The target is a TetR-like C-terminal domain-containing protein from Staphylococcus saprophyticus.

Target sequence: MLNVEVFQQFFEALEPYSETIRLLLGHNGDSSFEMKIKNEIGKRFINLGELHHVSKVREDLVKEYLYVILIKTFQYWSANKDSIDVREVASTMRDIQLKGIRKTIGL

Starting minibinder sequence: GEESEEEMSEDEKEEAKKFARKMMKQLLPERRALPRNYGEYIKKNADDDDDDEEKKKKEKEFLIKLIAIVLDMYLAAKQIDALQ

Predicted complex (target, then binder):
């Protein structure tokens, strides 16, 4: 599963910096850090030269959603590495995004 | 069950997969280069104490780019898997 393997590699690449990321995003952190990340997301789509036909508002909402989901899930996994397998995280996130929450939890 | 009102045609699905693969092809070299280049910077400056603020700034810049590219690659991979 391409999505799961790519996701695992990314969480493992971020893991050495998990404490720094937590501090930067925390109460006394750097408020511009988060904003700069979101600004960087859009640049790669422009560089590839093709965009979907969606409104700017919808694009921004999708970026915000993906950013929040990835960062919060990473922080949760990072704090619980000894008990949570990164592959379980990746497959659960993939299932939610493809099948929805109901099917992912067996409803 | 099959969805009789699916919004994406076969041509639209193929174009979307093509775009996602193009994104992944462009992103993979950058994703590999970022942590390597940062690691080389750290090695070269391991014994240098002359500017802790510069080291913090470099780490922040590196993390901003790394997180953003991870998000872009995750989106591309999700699109490929969703259209299979």

All structures and binding outcomes here are computed predictions, not measurements.

Trial 1. With P35I/Y74F, the binder is predicted to bind about as tightly as the starting design, which remains the incumbent. Binder position 35, in helix 1, makes no lasting contact with either side chain. In helix 2, Y74 lies against target F7 and L66, while F74, lacking the hydroxyl, lies against F7, F10 and L70. One hydrophobic arrangement seems to substitute for another.

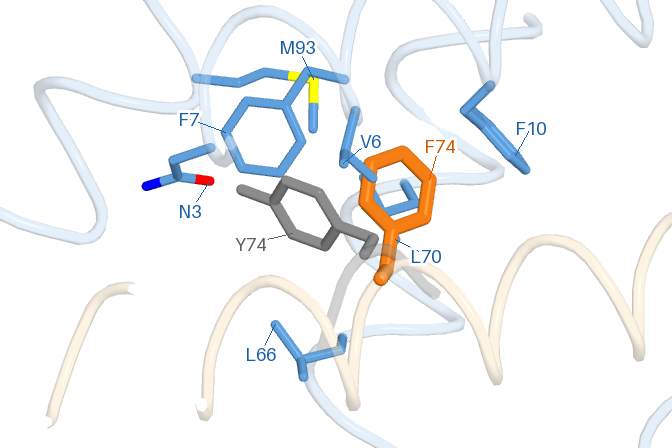
Y74F near target F7, F10, L66 and L70, with the old side chain gray, the new one orange and target residues blue. Here and below, any dashes link polar atoms that lie close in one sampled model; the text counts only contacts that most of the models share.

Trial 2. Engineered into the incumbent, V70A/Y74F greatly loosens predicted binding and is dropped. The smaller A70 in helix 2 still meets target F10. F74 keeps target F7 and L66 and also reaches I69, M93 and Q97. Binder L27, K60 and L63 lose their packing against target R44, D30 and T20, respectively, but the contacts do not explain so large a decline.

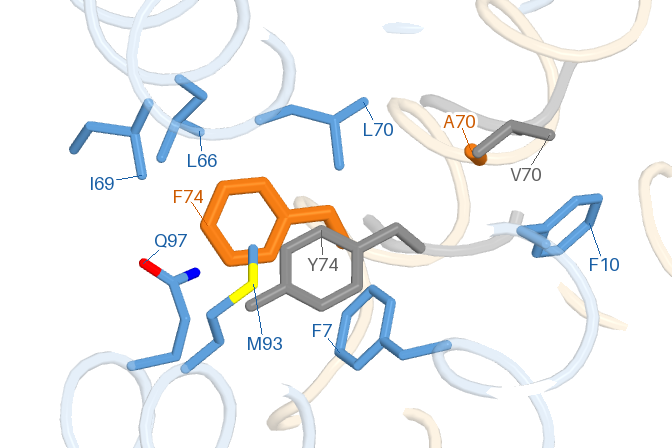
Y74F and V70A with target F7, F10, L66, I69, M93 and Q97.

Trial 3. Entry D72S/D81Q is computed to be strongly unfavorable for binding and is set aside. The model cannot place this variant reliably. In the incumbent, D72 in helix 2 forms a salt bridge with target R44, while D81 pairs with target R94 and hydrogen-bonds to the N3 backbone. Neutral side chains cannot form those salt bridges, a plausible cause, though either mutation could be responsible.

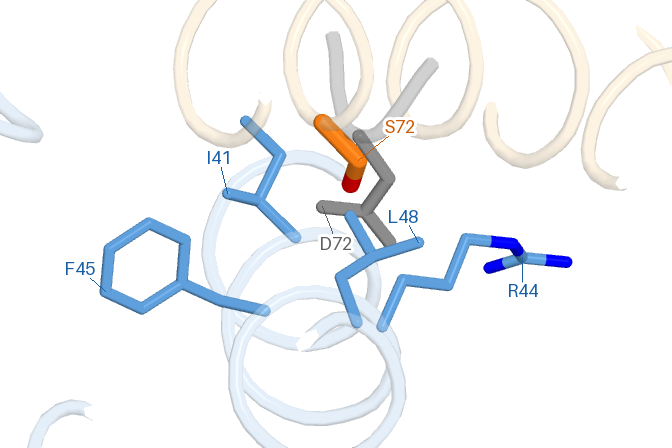
D72S beside target I41, R44, F45 and L48.

Trial 4. Flag on P35I/V70A: a predicted affinity gain, making this the new incumbent. I35 stays off the target, and A70 retains valine's contact with target F10. Binder L63 gains target I21 and binder Y74 gains N3, while M23, L27 and K60 each give up some packing. A smaller residue at 70 may let helix 2 settle differently. Yet V70A fared badly alongside Y74F, so any benefit depends on context, and neither mutation earns sole credit.

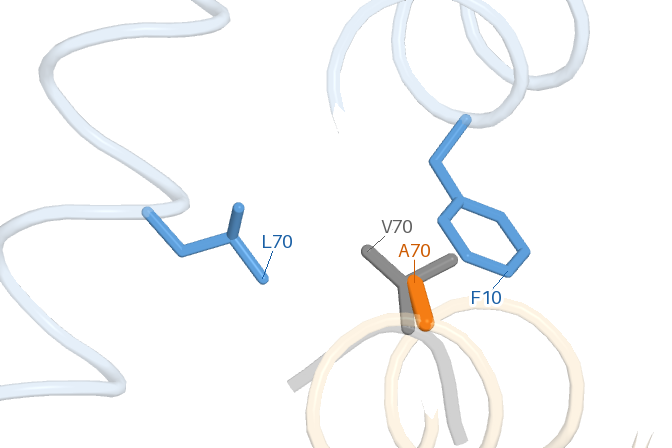
V70A beside target F10 and L70.

Trial 5. Introduced into the binder, F19L/L63Y/Y74E severely compromises predicted affinity and is not kept. No dependable complex emerges. In the incumbent, F19 in helix 1 touches target N47 and L48, L63 in helix 2 nestles among Y17, I21 and F33, and Y74 meets N3 and F7 while hydrogen-bonding to Q97. Tyrosine may crowd the site at 63, and glutamate at 74 would put a charge beside an aromatic ring.

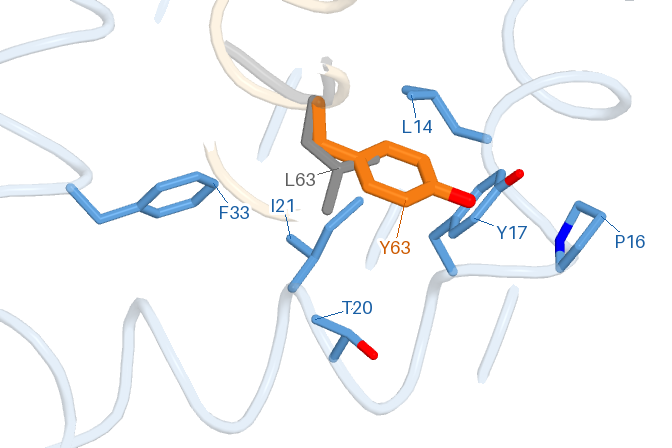
L63Y, overlaid on the incumbent's pose, with target Y17, T20, I21 and F33.

Trial 6. Calculations indicate that E59H/Y74R strongly disfavors complex formation, so the incumbent stands. In helix 2, E59 only grazes target Y17 and T20, whereas H59 rests on Y17. R74 keeps target F7 but lacks the tyrosine's N3 contact and Q97 hydrogen bond. Binder D81 also loses its bond to the target N3 backbone. Together with trial 5, this suggests that position 74 suits neither charge.

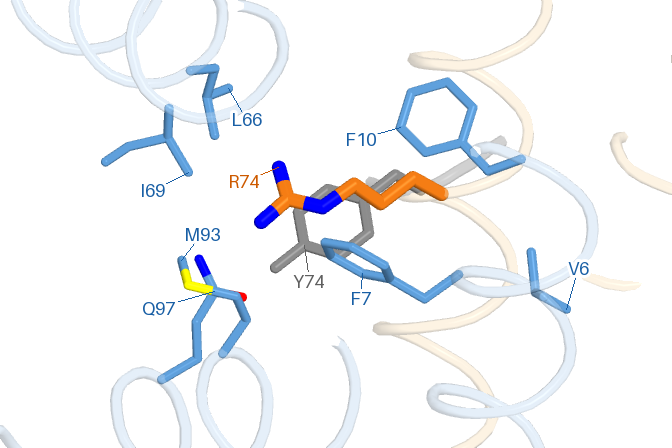
Y74R with target V6, F7, F10, M93 and Q97.

Trial 7. With M24Y/L75R/K78N, the binder is predicted to bind more tightly, and all three mutations pass into the new incumbent. In helix 1, M24 only brushes target V6, while Y24 hydrogen-bonds to Q9. In helix 2, L75 touches target F45 and L66, while R75 lies along R44, F45 and L48 and hydrogen-bonds to the R44 backbone. Arginine's long stem can supply packing while its tip donates a hydrogen bond. N78 gives up the lysine's contact with target Q97.

The binder also shifts, bringing its L66 onto target Y17 and breaking the salt bridge from its E30 to target R44. The new hydrogen bonds may explain the gain, but no mutation is tested alone.

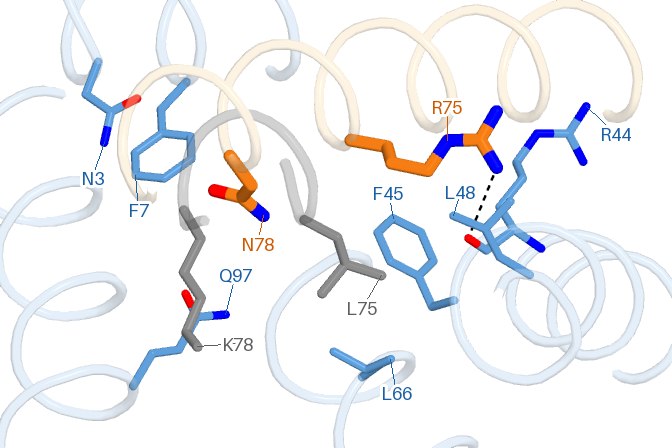
L75R and K78N with target R44, F45, L48, L66 and Q97.

Trial 8. Engineered into the incumbent, A68E/A70P/Y74F sharply loosens modeled binding and is discarded. A68 in helix 2 sits against target E40 and hydrogen-bonds to R44 through backbone. E68 gains a salt bridge to target K36 but brings its negative charge close to E40. P70 still touches target F10, and F74 keeps F7 and F45 while exchanging L70 for V6. Charge repulsion and a proline within the helix are both plausible costs.

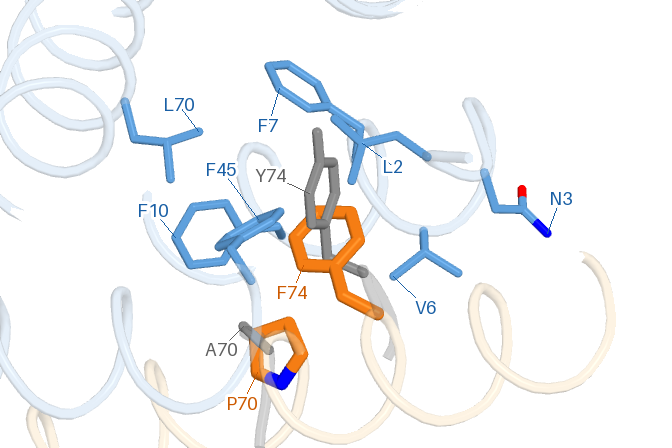
Y74F and A70P with target V6, F7, F10, F45 and L70.

Trial 9. Entry Y24F/A68Y/M73F is predicted to be highly unfavorable for binding and goes no further. Without a hydroxyl, F24 loses the bond to target Q9 and rests on L2 and V6. Y68 still meets target E40 but loses the backbone hydrogen bond with R44, as does binder R75. In helix 2, F73 reaches target V6, where methionine made no stable contact. The added greasy contacts apparently cannot offset the lost polar ones, and tyrosine may be too bulky at 68.

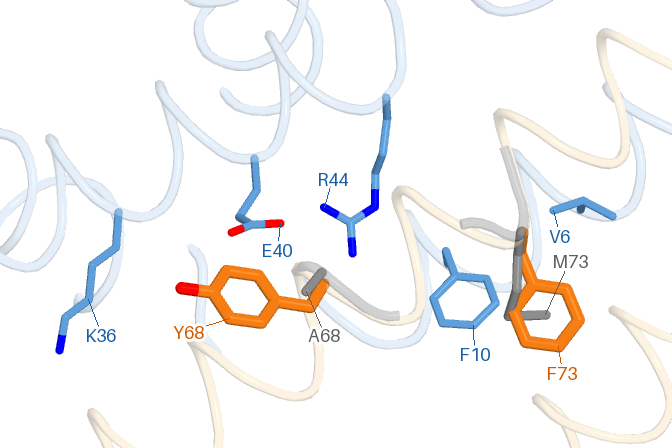
A68Y and M73F with target V6, F10, K36, E40 and R44.

Trial 10. Flag on R31M/L63P/Y74H: a large predicted affinity loss, leaving the incumbent in place. Position 31 in helix 1 skims the target with either residue. P63 retains target I21 and F33 but loses Y17 and T20. H74 keeps target F7 and trades F45 and L70 for M93. The binder moves, and its Y24 no longer bonds to target Q9. Proline may distort helix 2, and histidine offers less hydrophobic surface than tyrosine.

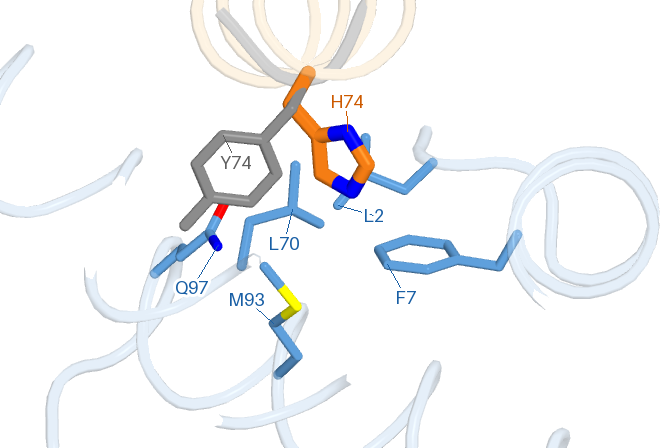
Y74H with target F7, L70, M93 and Q97, the incumbent overlaid on the variant's pose.

Trial 11. Introduced into helix 2, K60N/I67M/A77R gives a much lower computed affinity and is dropped. K60 forms a salt bridge with target D30, hydrogen-bonds to S32 and leans on F33. N60 keeps F33 but offers D30 only a hydrogen bond. M67 retains target L14 and I37, and R77 retains V6. The missing charge pair may matter, though binder Y24 and R75 also lose their hydrogen bonds to the target.

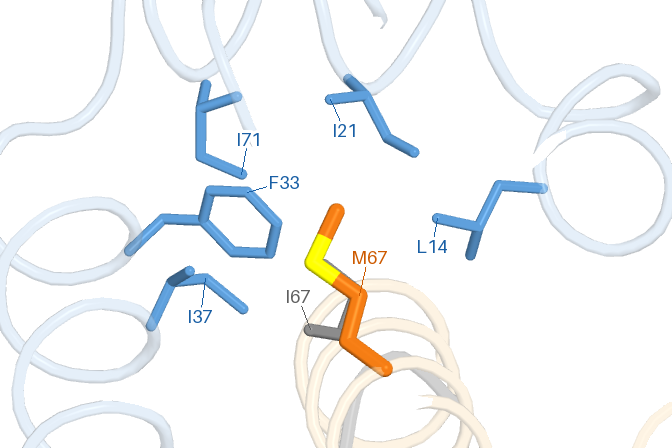
I67M among target L14, I21, F33, I37 and I71.

Trial 12. Calculations indicate that Y24E/E59G disfavors complex formation, and it is not carried forward. Both new residues lose touch with the target, giving up the hydrogen bond to Q9 at position 24 and the packing against T20 at 59. Binder R75 also loses its bond to the target R44 backbone. Glutamate may lack tyrosine's reach, and glycine tends to destabilize a helix.

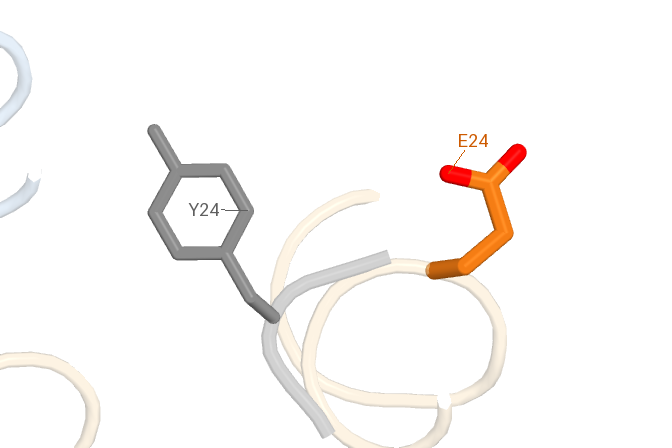
Y24E, with the incumbent overlaid on the variant's pose and no target residue near enough to draw.

Trial 13. With E10P/K58A, the binder is expected to bind about as tightly, and the incumbent stays. Position 10 in helix 1 and position 58 in helix 2 make no persistent target contact before or after mutation. Proline is probably tolerated here because it sits early in its helix and away from the interface.

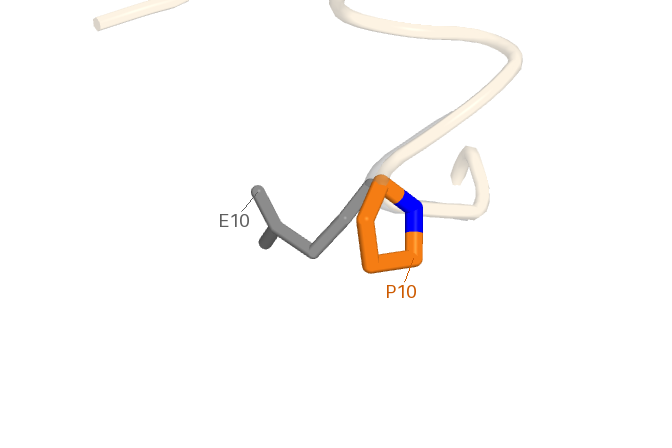
E10P, with the incumbent overlaid on the variant's pose and no target residue within drawing range.

Trial 14. Engineered into the incumbent, F62L/I64V/A70R drastically loosens predicted binding and is set aside. The variant's placement is uncertain. In the incumbent's helix 2, F62 meets target Y17, I64 meets F33 and K36, and A70 faces F10. Trimming the first two could weaken packing, while arginine would force a long, charged side chain against the F10 ring.

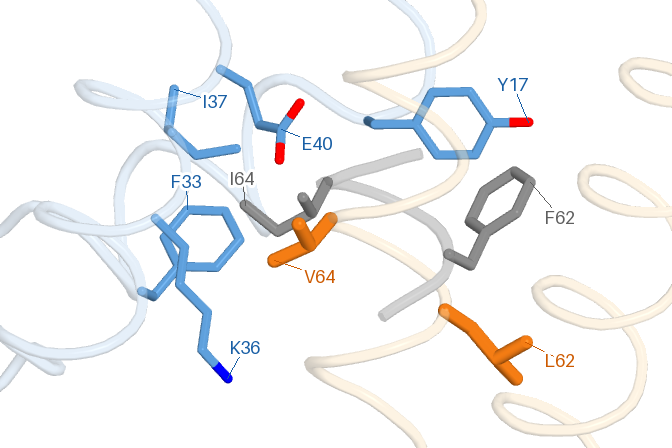
I64V and F62L with target Y17, F33, K36, I37 and E40.

Trial 15. Entry I64V/I67R is modeled as strongly unfavorable for binding and is not kept. No trustworthy binding arrangement is found. In the incumbent, I67 rests on target L14 and I37, a hydrophobic site where arginine's charge would probably be poorly solvated. Valine also shortens the side chain facing target F33 and K36, so the blame cannot be divided.

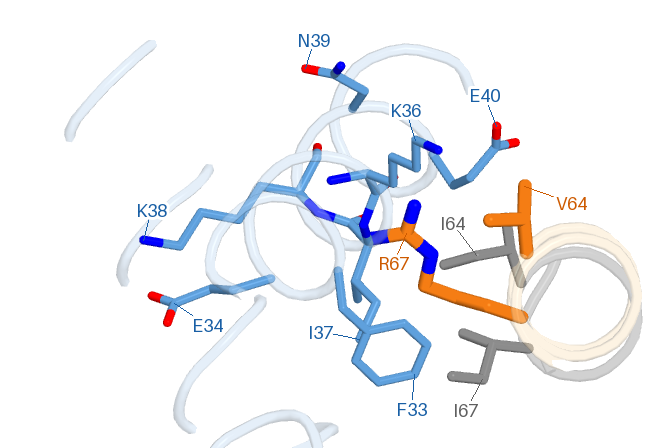
I67R and I64V, overlaid on the incumbent's pose, with target F33, K36, I37 and E40.

Trial 16. Flag on I64P/I67R/A68G: a steep predicted affinity loss, so the incumbent holds. Again the complex cannot be modeled with confidence. Arginine replaces the isoleucine facing target L14 and I37, while proline and glycine replace residues that meet F33, K36 and E40. Both of the latter are poor helix formers and could unsettle the middle of helix 2.

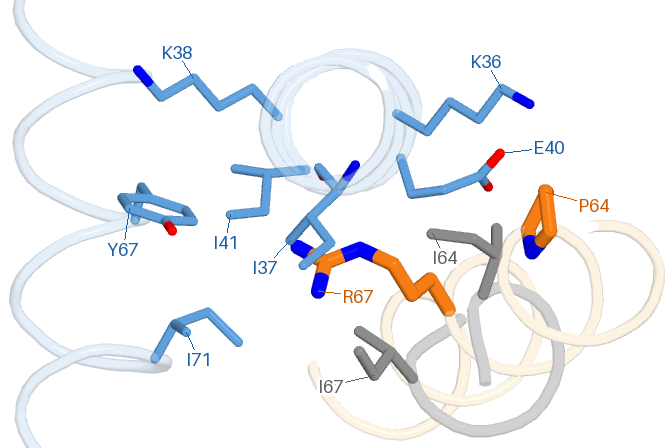
I67R and I64P, overlaid on the incumbent's pose, with target K36, I37, E40 and I41.

Trial 17. Introduced into the binder, R31K/I64A/L71H badly compromises predicted affinity and is discarded. Position 31 remains at the fringe of the interface. A64 keeps target K36 but exchanges F33 for I37. In helix 2, L71 lies against target E40, I41, R44 and F45, whereas H71 meets target L66 and Y67 as the binder shifts. A polar ring may suit this largely hydrophobic site poorly, and the smaller residue at 64 may add to the cost.

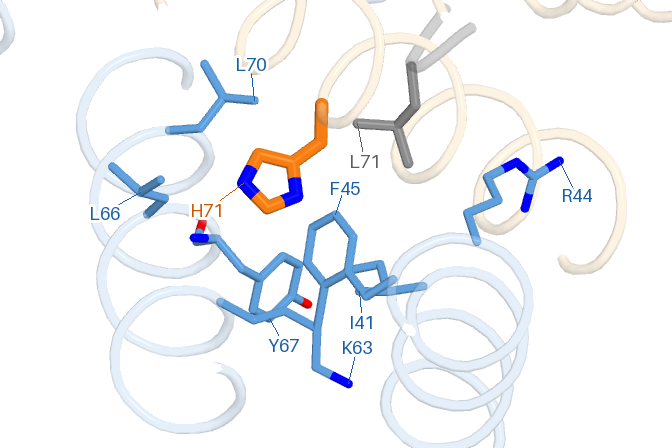
L71H with target I41, R44, F45, L66 and Y67.

Trial 18. Calculations indicate that E59L/L71F is roughly neutral toward complex formation, and the incumbent is retained. L59 keeps target T20 and adds Y17. F71 keeps target I41 and otherwise moves onto K63, L66, Y67 and L70. In the shifted complex, binder E30 regains its salt bridge to target R44, while binder Y24 loses its bond to Q9. The gains and losses seem to balance, and comparison with trial 17 suggests that position 71 accepts a ring more readily when it is nonpolar.

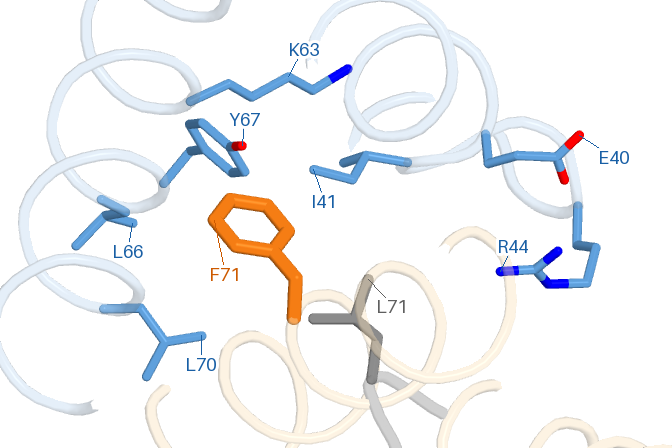
L71F with target I41, K63, L66, Y67 and L70.

The best design overall comes from trial 7 and carries M24Y/P35I/V70A/L75R/K78N. It is predicted to bind far better than the starting design, with a confidently modeled interface.

Final sequence: GEESEEEMSEDEKEEAKKFARKMYKQLLPERRALIRNYGEYIKKNADDDDDDEEKKKKEKEFLIKLIAIALDMYRAANQIDALQ

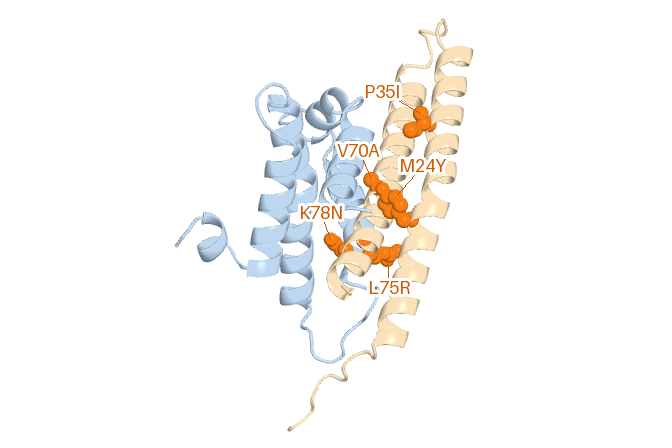
The whole final complex, with the target pale blue, the binder pale orange and side chains that differ from the start as orange spheres.

The predictions favor an intact helix 2 presenting a hydrophobic face to this target. Binder F62, L63, I64, L66 and I67 cover target L14, Y17, I21, F33 and I37. Position 71 suits leucine or phenylalanine against target I41, and Y74 supplies an aromatic ring against F7, with phenylalanine tolerated in only one combination. Small residues are favored at 68 and 70, facing target E40 and F10.

Around this face, the favored polar pairings are binder K60 with target D30 and S32, D72 with the R44 side chain, R75 with the R44 backbone, and Y24 with Q9, although that last bond can be traded for other contacts. Binder positions 10 and 58 appear permissive.

The predictions argue against charge at binder positions 67, 70 and 74, bulky or acidic residues at 68, histidine at 71, and proline or glycine along the binding stretch of helix 2. Because every trial combines mutations, these preferences are inferences, and a substitution tolerated in one combination may be costly in another.